# Designing a minibinder for an HTH LytTR-type domain

The target is an HTH LytTR-type domain-containing protein from Spirosomataceae, possibly just one domain of it.

Target sequence: MKKIRIGGHLFAQPKKLLRLEADVNYTHIYYKDGRYVYVATTLGKLESRLKEHGFYRVDRGTVVNVDSIKSYRKVGSCLKAKLSNDLEVNVSKRRVKAFLELSSALAS

Starting binder: MKEEVRRIIQEVHARYEVRSRAFHEGATAELVRRVAMVFDPYNELVLEVEPDGIASILFATESGLLVRGVWDEATGEVRSVEAEPLQ

Backbone model:
Amino acid sequence: MKKIRIGGHLFAQPKKLLRLEADVNYTHIYYKDGRYVYVATTLGKLESRLKEHGFYRVDRGTVVNVDSIKSYRKVGSCLKAKLSNDLEVNVSKRRVKAFLELSSALAS
Amino acid sequence: MKEEVRRIIQEVHARYEVRSRAFHEGATAELVRRVAMVFDPYNELVLEVEPDGIASILFATESGLLVRGVWDEATGEVRSVEAEPLQ
Repeated sequence: MKKIRIGGHLFAQPKKLLRLEADVNYTHIYYKDGRYVYVATTLGKLESRLKEHGFYRVDRGTVVNVDSIKSYRKVGSCLKAKLSNDLEVNVSKRRVKAFLELSSALAS
Repeated sequence: MKEEVRRIIQEVHARYEVRSRAFHEGATAELVRRVAMVFDPYNELVLEVEPDGIASILFATESGLLVRGVWDEATGEVRSVEAEPLQ
């Protein structure tokens, strides 16, 4: 059972996390089961710890668990990705190419 | 100090009626900011809300206390505030 440190003495299993949202030097962490955590750890640090656990940074302030992406649709030069809880997140223009490559690999 | 934490939780909860996730995030940020201003936490501050709606905040002060407040997110009822010396 793999765990990463998310803040203080709190650890999380990556597979239980849905998405992370930046708030300056703090991060909102949303679990698949509805649990919510708010920590004084930057999104960038958490992204680094989650990099090998199937998470992708879709824009400046948002990291999502790729296993929770249901679908996506094109909106202008960006994408809207729908998560398993039906929440939509924006995939910024400069991240679209890498997102599509990742999404294509997962579909295989 | 326990009373100050209780008061902060109660005041933030009374100001914000949580109707959506975005509104909840605003209340969380204000609570954390007020705790940071009053207690100047030495280390990492953690706020957490369980699926059943029980919320907690955990932080350490520079004076060497570990403080934990627990409340019901739906009602704003503070269940406990404990402060213990760090090891």

All structures and binding effects described here come from computer prediction, not from laboratory measurement.

## Around the binder's second helix

Problem: The starting binder is our first parent sequence. What happens with His24Tyr in its second helix and Val70Thr in its third strand, where neither original residue keeps contact with the target?

Solution: Predicted binding is reduced. The variant cannot be placed reliably on the target, and the contacts do not explain why.

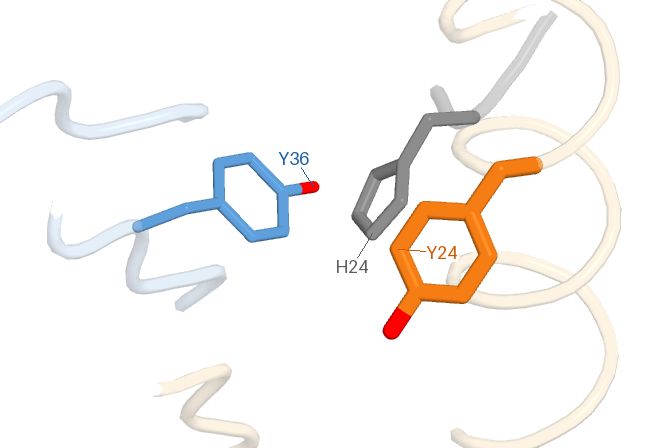
His24Tyr near target Tyr36, with the old side chain gray, the new one orange and the target residue blue. Dashes in these pictures mark polar contacts in a single prediction; only those that persist from model to model count as bonds in the text.

Problem: Binder Ala29 grazes target Asp23 and Tyr38, while loop residue Leu45 brushes target Tyr38, Val39 and Ala40. How do Ala29Ile and Leu45Gln fare?

Solution: They come out behind in the prediction, with no dependable pose. Added bulk at 29 or added polarity at 45 may be responsible.

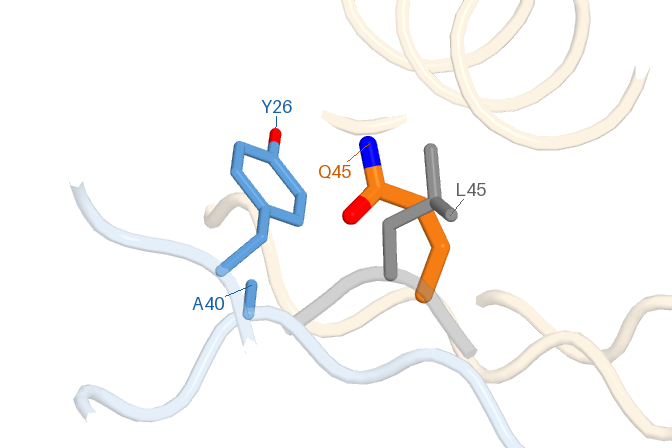
Leu45Gln with target Tyr26 and Ala40.

Problem: What about Ala29His at that same lightly touching position, plus Pro51Arg, which replaces a loop proline resting against target Asp33 and Arg35?

Solution: The pair is predicted to impair binding, and its placement is uncertain. Histidine might crowd the helix contact, or target Arg35 might repel the new arginine.

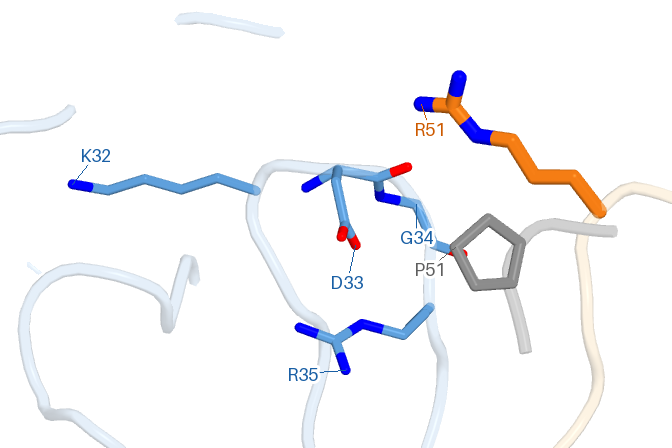
Pro51Arg with target Lys32, Asp33, Gly34 and Arg35.

## The first strand and its neighbours

Problem: Binder Leu47 and Val49 both lie against target Tyr36, and their backbones hydrogen-bond to those of target Tyr38 and Tyr36, respectively. What do Leu47Trp and Val49Ala do, together with Leu45Ile at the interface's fringe?

Solution: This variant is predicted to bind worse, and no clear pose emerges. Backbone pairing requires the side chains to fit too, and these size changes may disturb that fit.

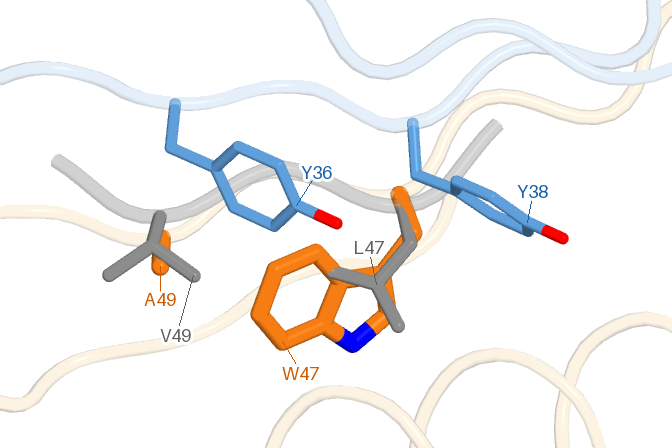
Leu47Trp and Val49Ala with target Tyr36 and Tyr38.

Problem: What if those strand positions take Leu47Ala and Val49Ser, while Glu44Lys replaces a loop residue that just reaches target Gly8?

Solution: The combination is predicted to be deleterious, leaving the pose unresolved. Smaller side chains may cover target Tyr36 poorly, and the charge reversal could also contribute.

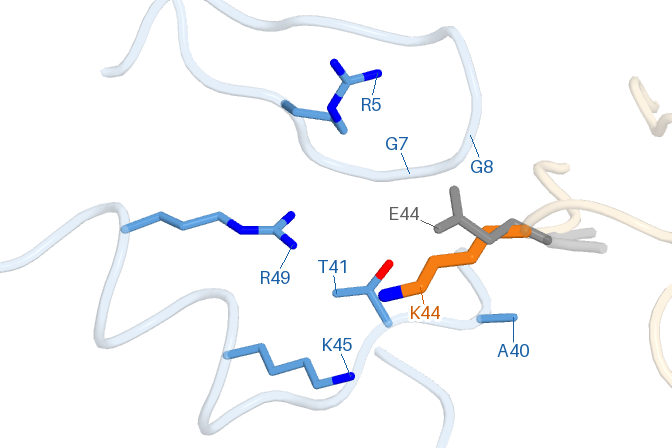
Glu44Lys with target Arg5, Gly8, Thr41, Lys45 and their neighbours.

Problem: Binder Thr28, on the second helix, leans on target Tyr36 and Tyr38. How does Thr28His fare alongside Val49Ile, at the strand position paired with target Tyr36?

Solution: Predicted binding is essentially unchanged, so the parent sequence stays. Binder His28 keeps only the Tyr36 contact, and binder Glu48 gains packing against target Arg35. Isoleucine preserves valine's backbone bond and packing, probably because both are hydrophobic, beta-branched residues suited to strands.

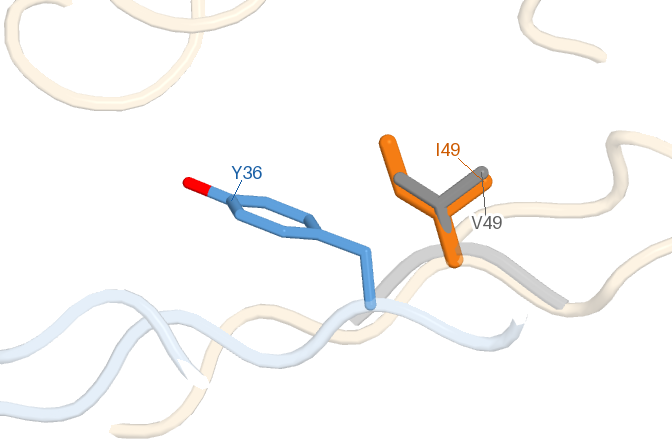
Val49Ile with target Tyr36.

Problem: Binder Val32, also on the second helix, sits against target Tyr26 and Tyr38. What follows from Val32Arg with the peripheral change Leu45Ile?

Solution: The variant comes out far behind in the prediction and lacks a reliable pose. A long, charged side chain may fit poorly against those rings, though neither change is tested alone.

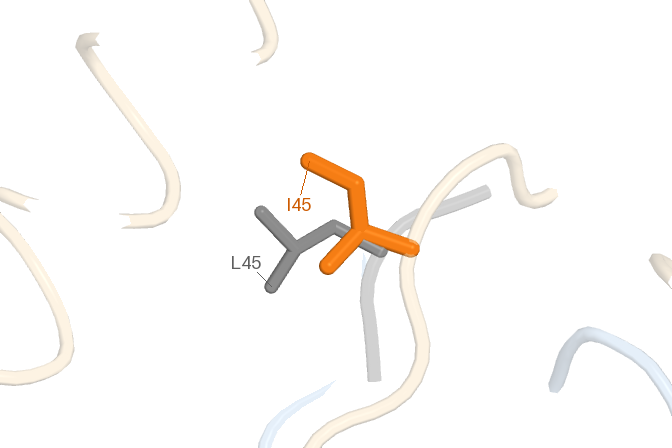
Leu45Ile, with no target residue close enough to draw.

Problem: Binder Glu44 skims target Gly8, and binder Pro51 meets target Asp33 and Arg35. How do these loops respond to Glu44Tyr and Pro51Tyr?

Solution: Predicted binding is reduced, and the new contacts cannot be assigned. The rings may be too bulky, or the lost charge and rigidity may matter.

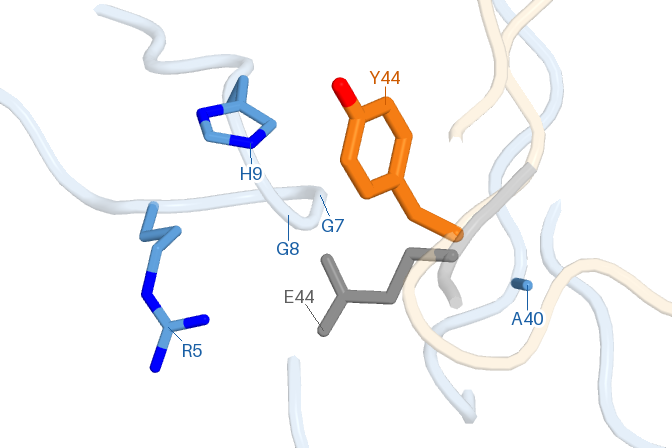
Glu44Tyr with target Arg5, Gly7, Gly8, His9 and Ala40.

Problem: What comes of Leu45Met, in the loop brushing target Ala40, with Val49Trp, where valine lies against target Tyr36?

Solution: These changes are predicted to impair binding, with no trustworthy placement. Tryptophan may overfill a site that accepts isoleucine, although methionine could share the blame.

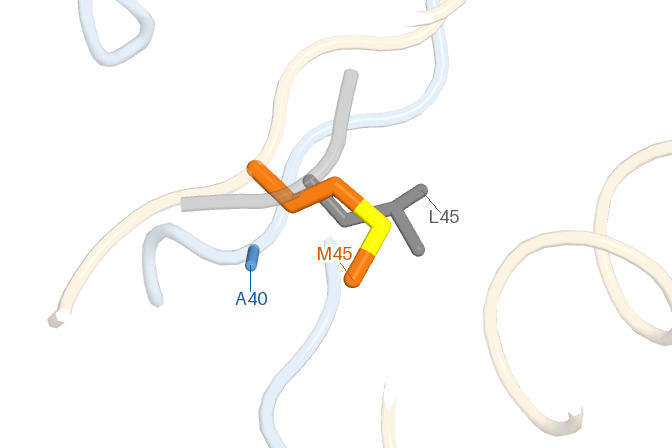
Leu45Met with target Ala40.

Problem: Binder Glu25, on the second helix, touches target His28 and Tyr30 and hydrogen-bonds to the latter, while strand residue Val46 meets target Val39. What do Glu25Tyr and Val46Asn do?

Solution: The variant is predicted to bind worse, and its pose is uncertain. Losing glutamate's hydrogen bond or valine's hydrophobic contact could account for this.

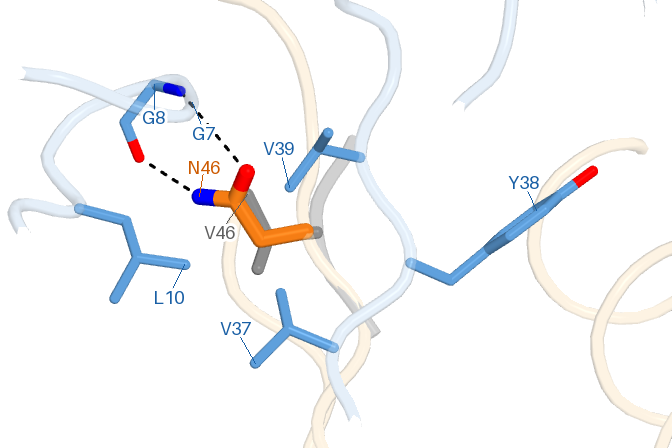
Val46Asn with target Gly7, Gly8, Leu10, Val37, Tyr38 and Val39.

## Across the helix and sheet

Problem: Binder Thr28 contacts target Tyr36 and Tyr38, and strand residue Glu50 forms a salt bridge with target Arg35. What is the effect of Thr28Arg with Glu50Asp?

Solution: Predicted binding is improved, and this becomes the parent sequence. Binder Arg28 lies against target Tyr36, Asp50 has no lasting contact, and binder Glu25 stops packing against target Tyr30. Arginine can interact favorably with aromatic rings, but these mostly lost contacts do not explain the gain.

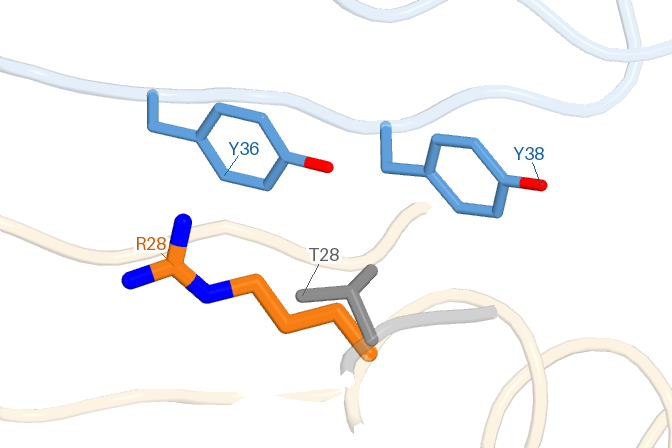
Thr28Arg with target Tyr36 and Tyr38.

Problem: Neither binder His24 nor Ala60, in the second strand, consistently touches the target. How does the new parent sequence respond to His24Tyr and Ala60Pro?

Solution: The pair is predicted to be beneficial and is carried forward. Neither new residue makes steady contact, but binder Leu47 gains packing against target Tyr38, suggesting an indirect effect.

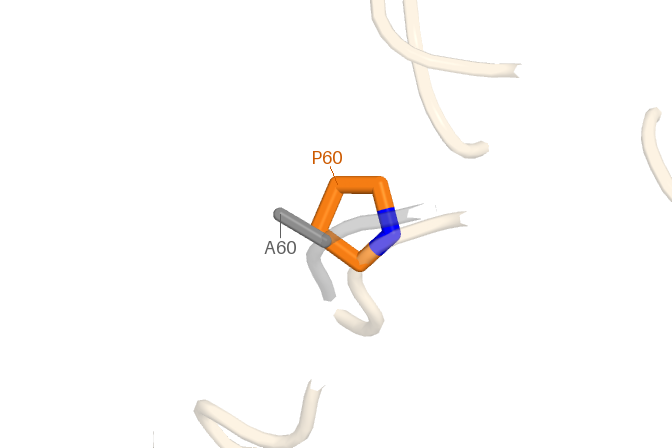
Ala60Pro, with no target residue close enough to draw.

Problem: On the binder's second helix, Arg21 sits near the like-charged target Arg19, and Arg33 has no steady partner. Binder Val46 now touches target Gly7 and Val39. What happens with Arg21Val, Arg33Lys and Val46Pro?

Solution: Predicted binding is greatly reduced, with no convincing pose, and the changes are dropped. Proline lacks a backbone amide hydrogen and may distort the pairing strand, but its role is not isolated.

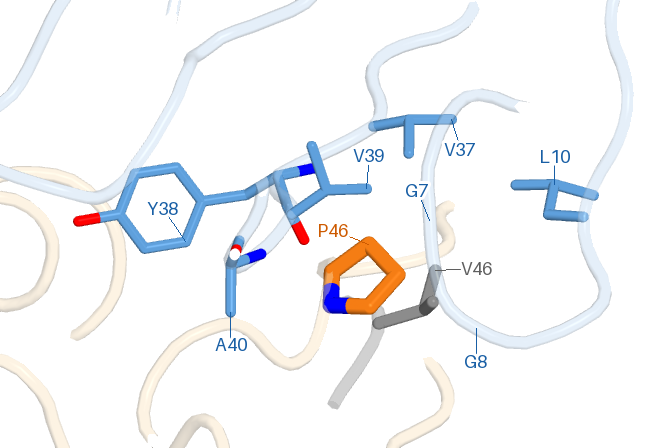
Val46Pro laid onto the earlier design's pose, with target residues including Gly7, Leu10 and Val39.

## The loops and the helix face

Problem: Binder loop residues Pro41 and Tyr42 make no sustained target contact, and neither does Val70. What do Pro41Glu, Tyr42Glu and Val70Thr do?

Solution: This variant comes out far ahead in the prediction and becomes the parent sequence. Binder Glu41 forms a salt bridge with target Lys45, Glu42 grazes target Arg5, Gly8 and His9, and Thr70 still has no steady contact.

The binder also shifts. Its Arg19 meets target Tyr36, and its Arg21 forms a salt bridge with target Asp23 while resting on target Tyr26. Binder Arg28 and Val32 lose their tyrosine contacts. An acidic loop near positive target residues plausibly favors this arrangement, though no single change can be credited. Both His24Tyr and Val70Thr, which fell behind as a pair in the first variant, are now present, so a setback need not rule a change out.

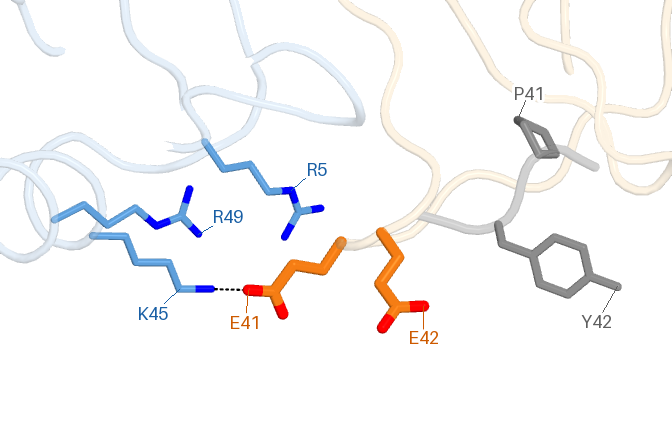
Tyr42Glu and Pro41Glu with target Arg5, Lys45 and Arg49, the old binder laid onto the new pose.

Problem: Binder Glu42 lightly touches target Arg5, Gly8 and His9, and strand residue Glu48 rests on target Val37. How do Glu42Asp and Glu48Met compare?

Solution: They are predicted to be about neutral and are not kept. Binder Asp42 forms a salt bridge with target Arg5, and Met48 lies across target Leu10, Arg35 and Val37. Extra contacts do not guarantee better predicted binding.

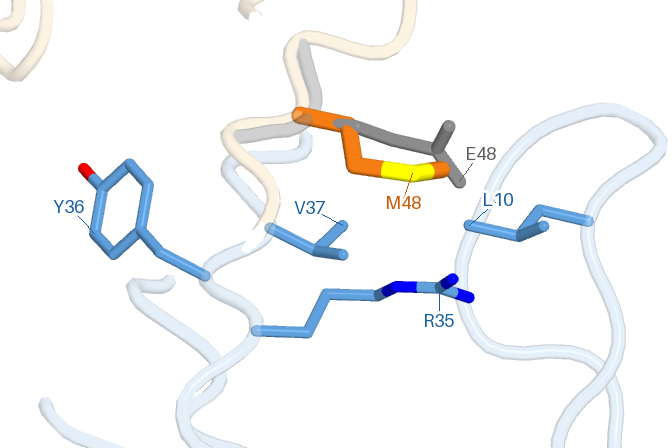
Glu48Met with target Leu10, Arg35, Tyr36 and Val37.

Problem: Binder Tyr24 now sits against target Tyr26 and Tyr38, Glu42 skims the region around target Gly8, and Asp50 just reaches target Arg35. What follows from Tyr24Phe, Glu42Pro and Asp50Leu?

Solution: The variant is predicted to bind far worse. Binder Phe24 loses contact, Pro42 brushes target Ala40, and Leu50 leans on target Arg35. The pose moves, restoring the older contacts of binder Arg28 and Val32 at the expense of those of Arg19 and Arg21. Tyrosine's hydroxyl or the removed negative charges may have supported the parent's arrangement.

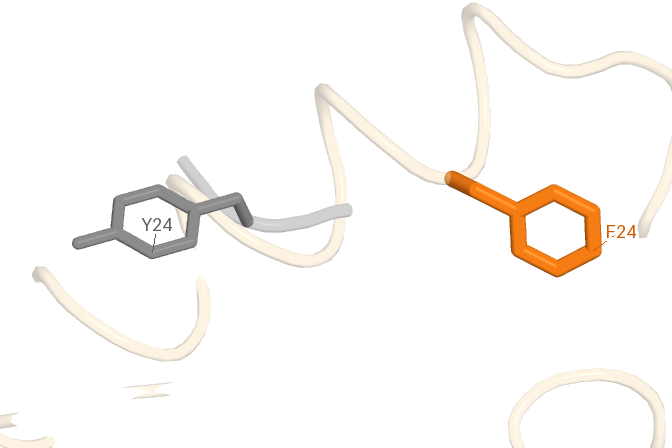
Tyr24Phe, with the old binder laid onto the new pose and no target residue close enough to draw.

Problem: Binder Arg19, in a loop, lies against target Tyr36, while binder Arg21 engages target Asp23 and Tyr26. What about Arg19Lys with Arg21Asn?

Solution: Predicted binding is sharply reduced, so the parent sequence stays. Neither replacement holds a target contact, and the pose shifts to bring binder Arg28 and Val32 back in. Binder Tyr24 loses its packing, and Glu25 its hydrogen bond to target Tyr26. Arginine's flat, charged tip probably suits this tyrosine-rich surface at one or both positions.

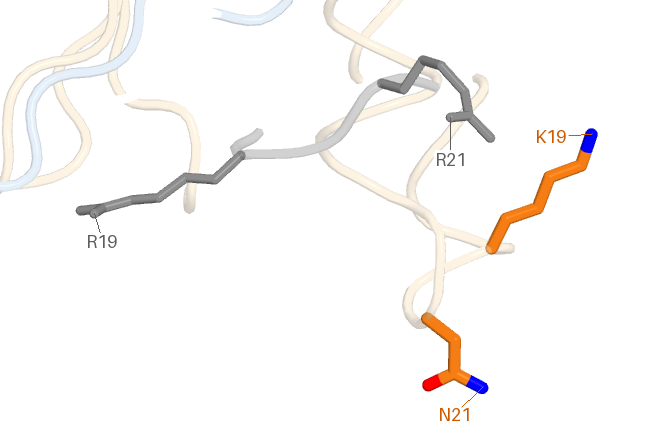
Arg21Asn and Arg19Lys, with the old binder laid onto the new pose and no target residue close enough to draw.

## The whole interface

The best design carries His24Tyr, Thr28Arg, Pro41Glu, Tyr42Glu, Glu50Asp, Ala60Pro and Val70Thr. It is predicted to bind far better than the start, with a confidently modelled interface.

Final binder: MKEEVRRIIQEVHARYEVRSRAFYEGARAELVRRVAMVFDEENELVLEVDPDGIASILFPTESGLLVRGTWDEATGEVRSVEAEPLQ

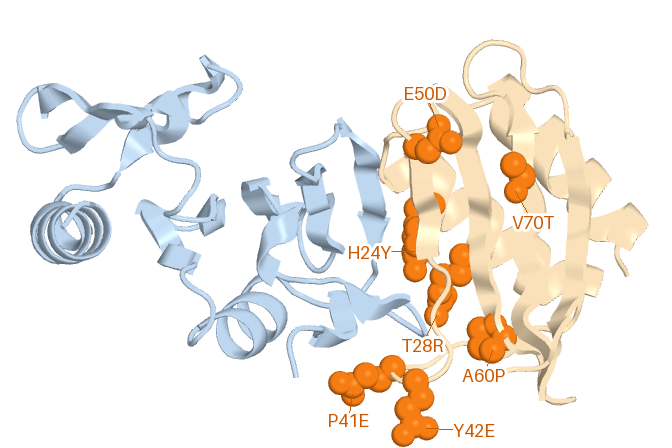
The final complex, with the target pale blue, the binder pale orange and side chains that differ from the start as orange spheres.

The predictions favor a binder strand whose Leu47 and Val49 pair backbone to backbone with target Tyr38 and Tyr36. Medium-sized hydrophobic side chains suit these positions and binder position 46, where valine meets target Leu10 and Val39. Binder Pro51 rests on target Asp33 through Arg35, while binder Pro60 and Leu86 contact target His9.

Around the second helix, they favor arginines at binder positions 19 and 21, facing target Tyr36, Asp23 and Tyr26, with binder Tyr24 and Glu25 also engaging that last ring. They favor an acidic loop too: binder Glu41 pairs with target Lys45, and binder Glu44 hydrogen-bonds to target Gly8, Ala40 and Thr41.

What to avoid is less certain, because the changes came in groups. The predictions disfavor variants with proline or asparagine at binder position 46, very large or very small residues at 47 and 49, or replacements for Glu44, Pro51, Tyr24 or the Arg19 and Arg21 pair.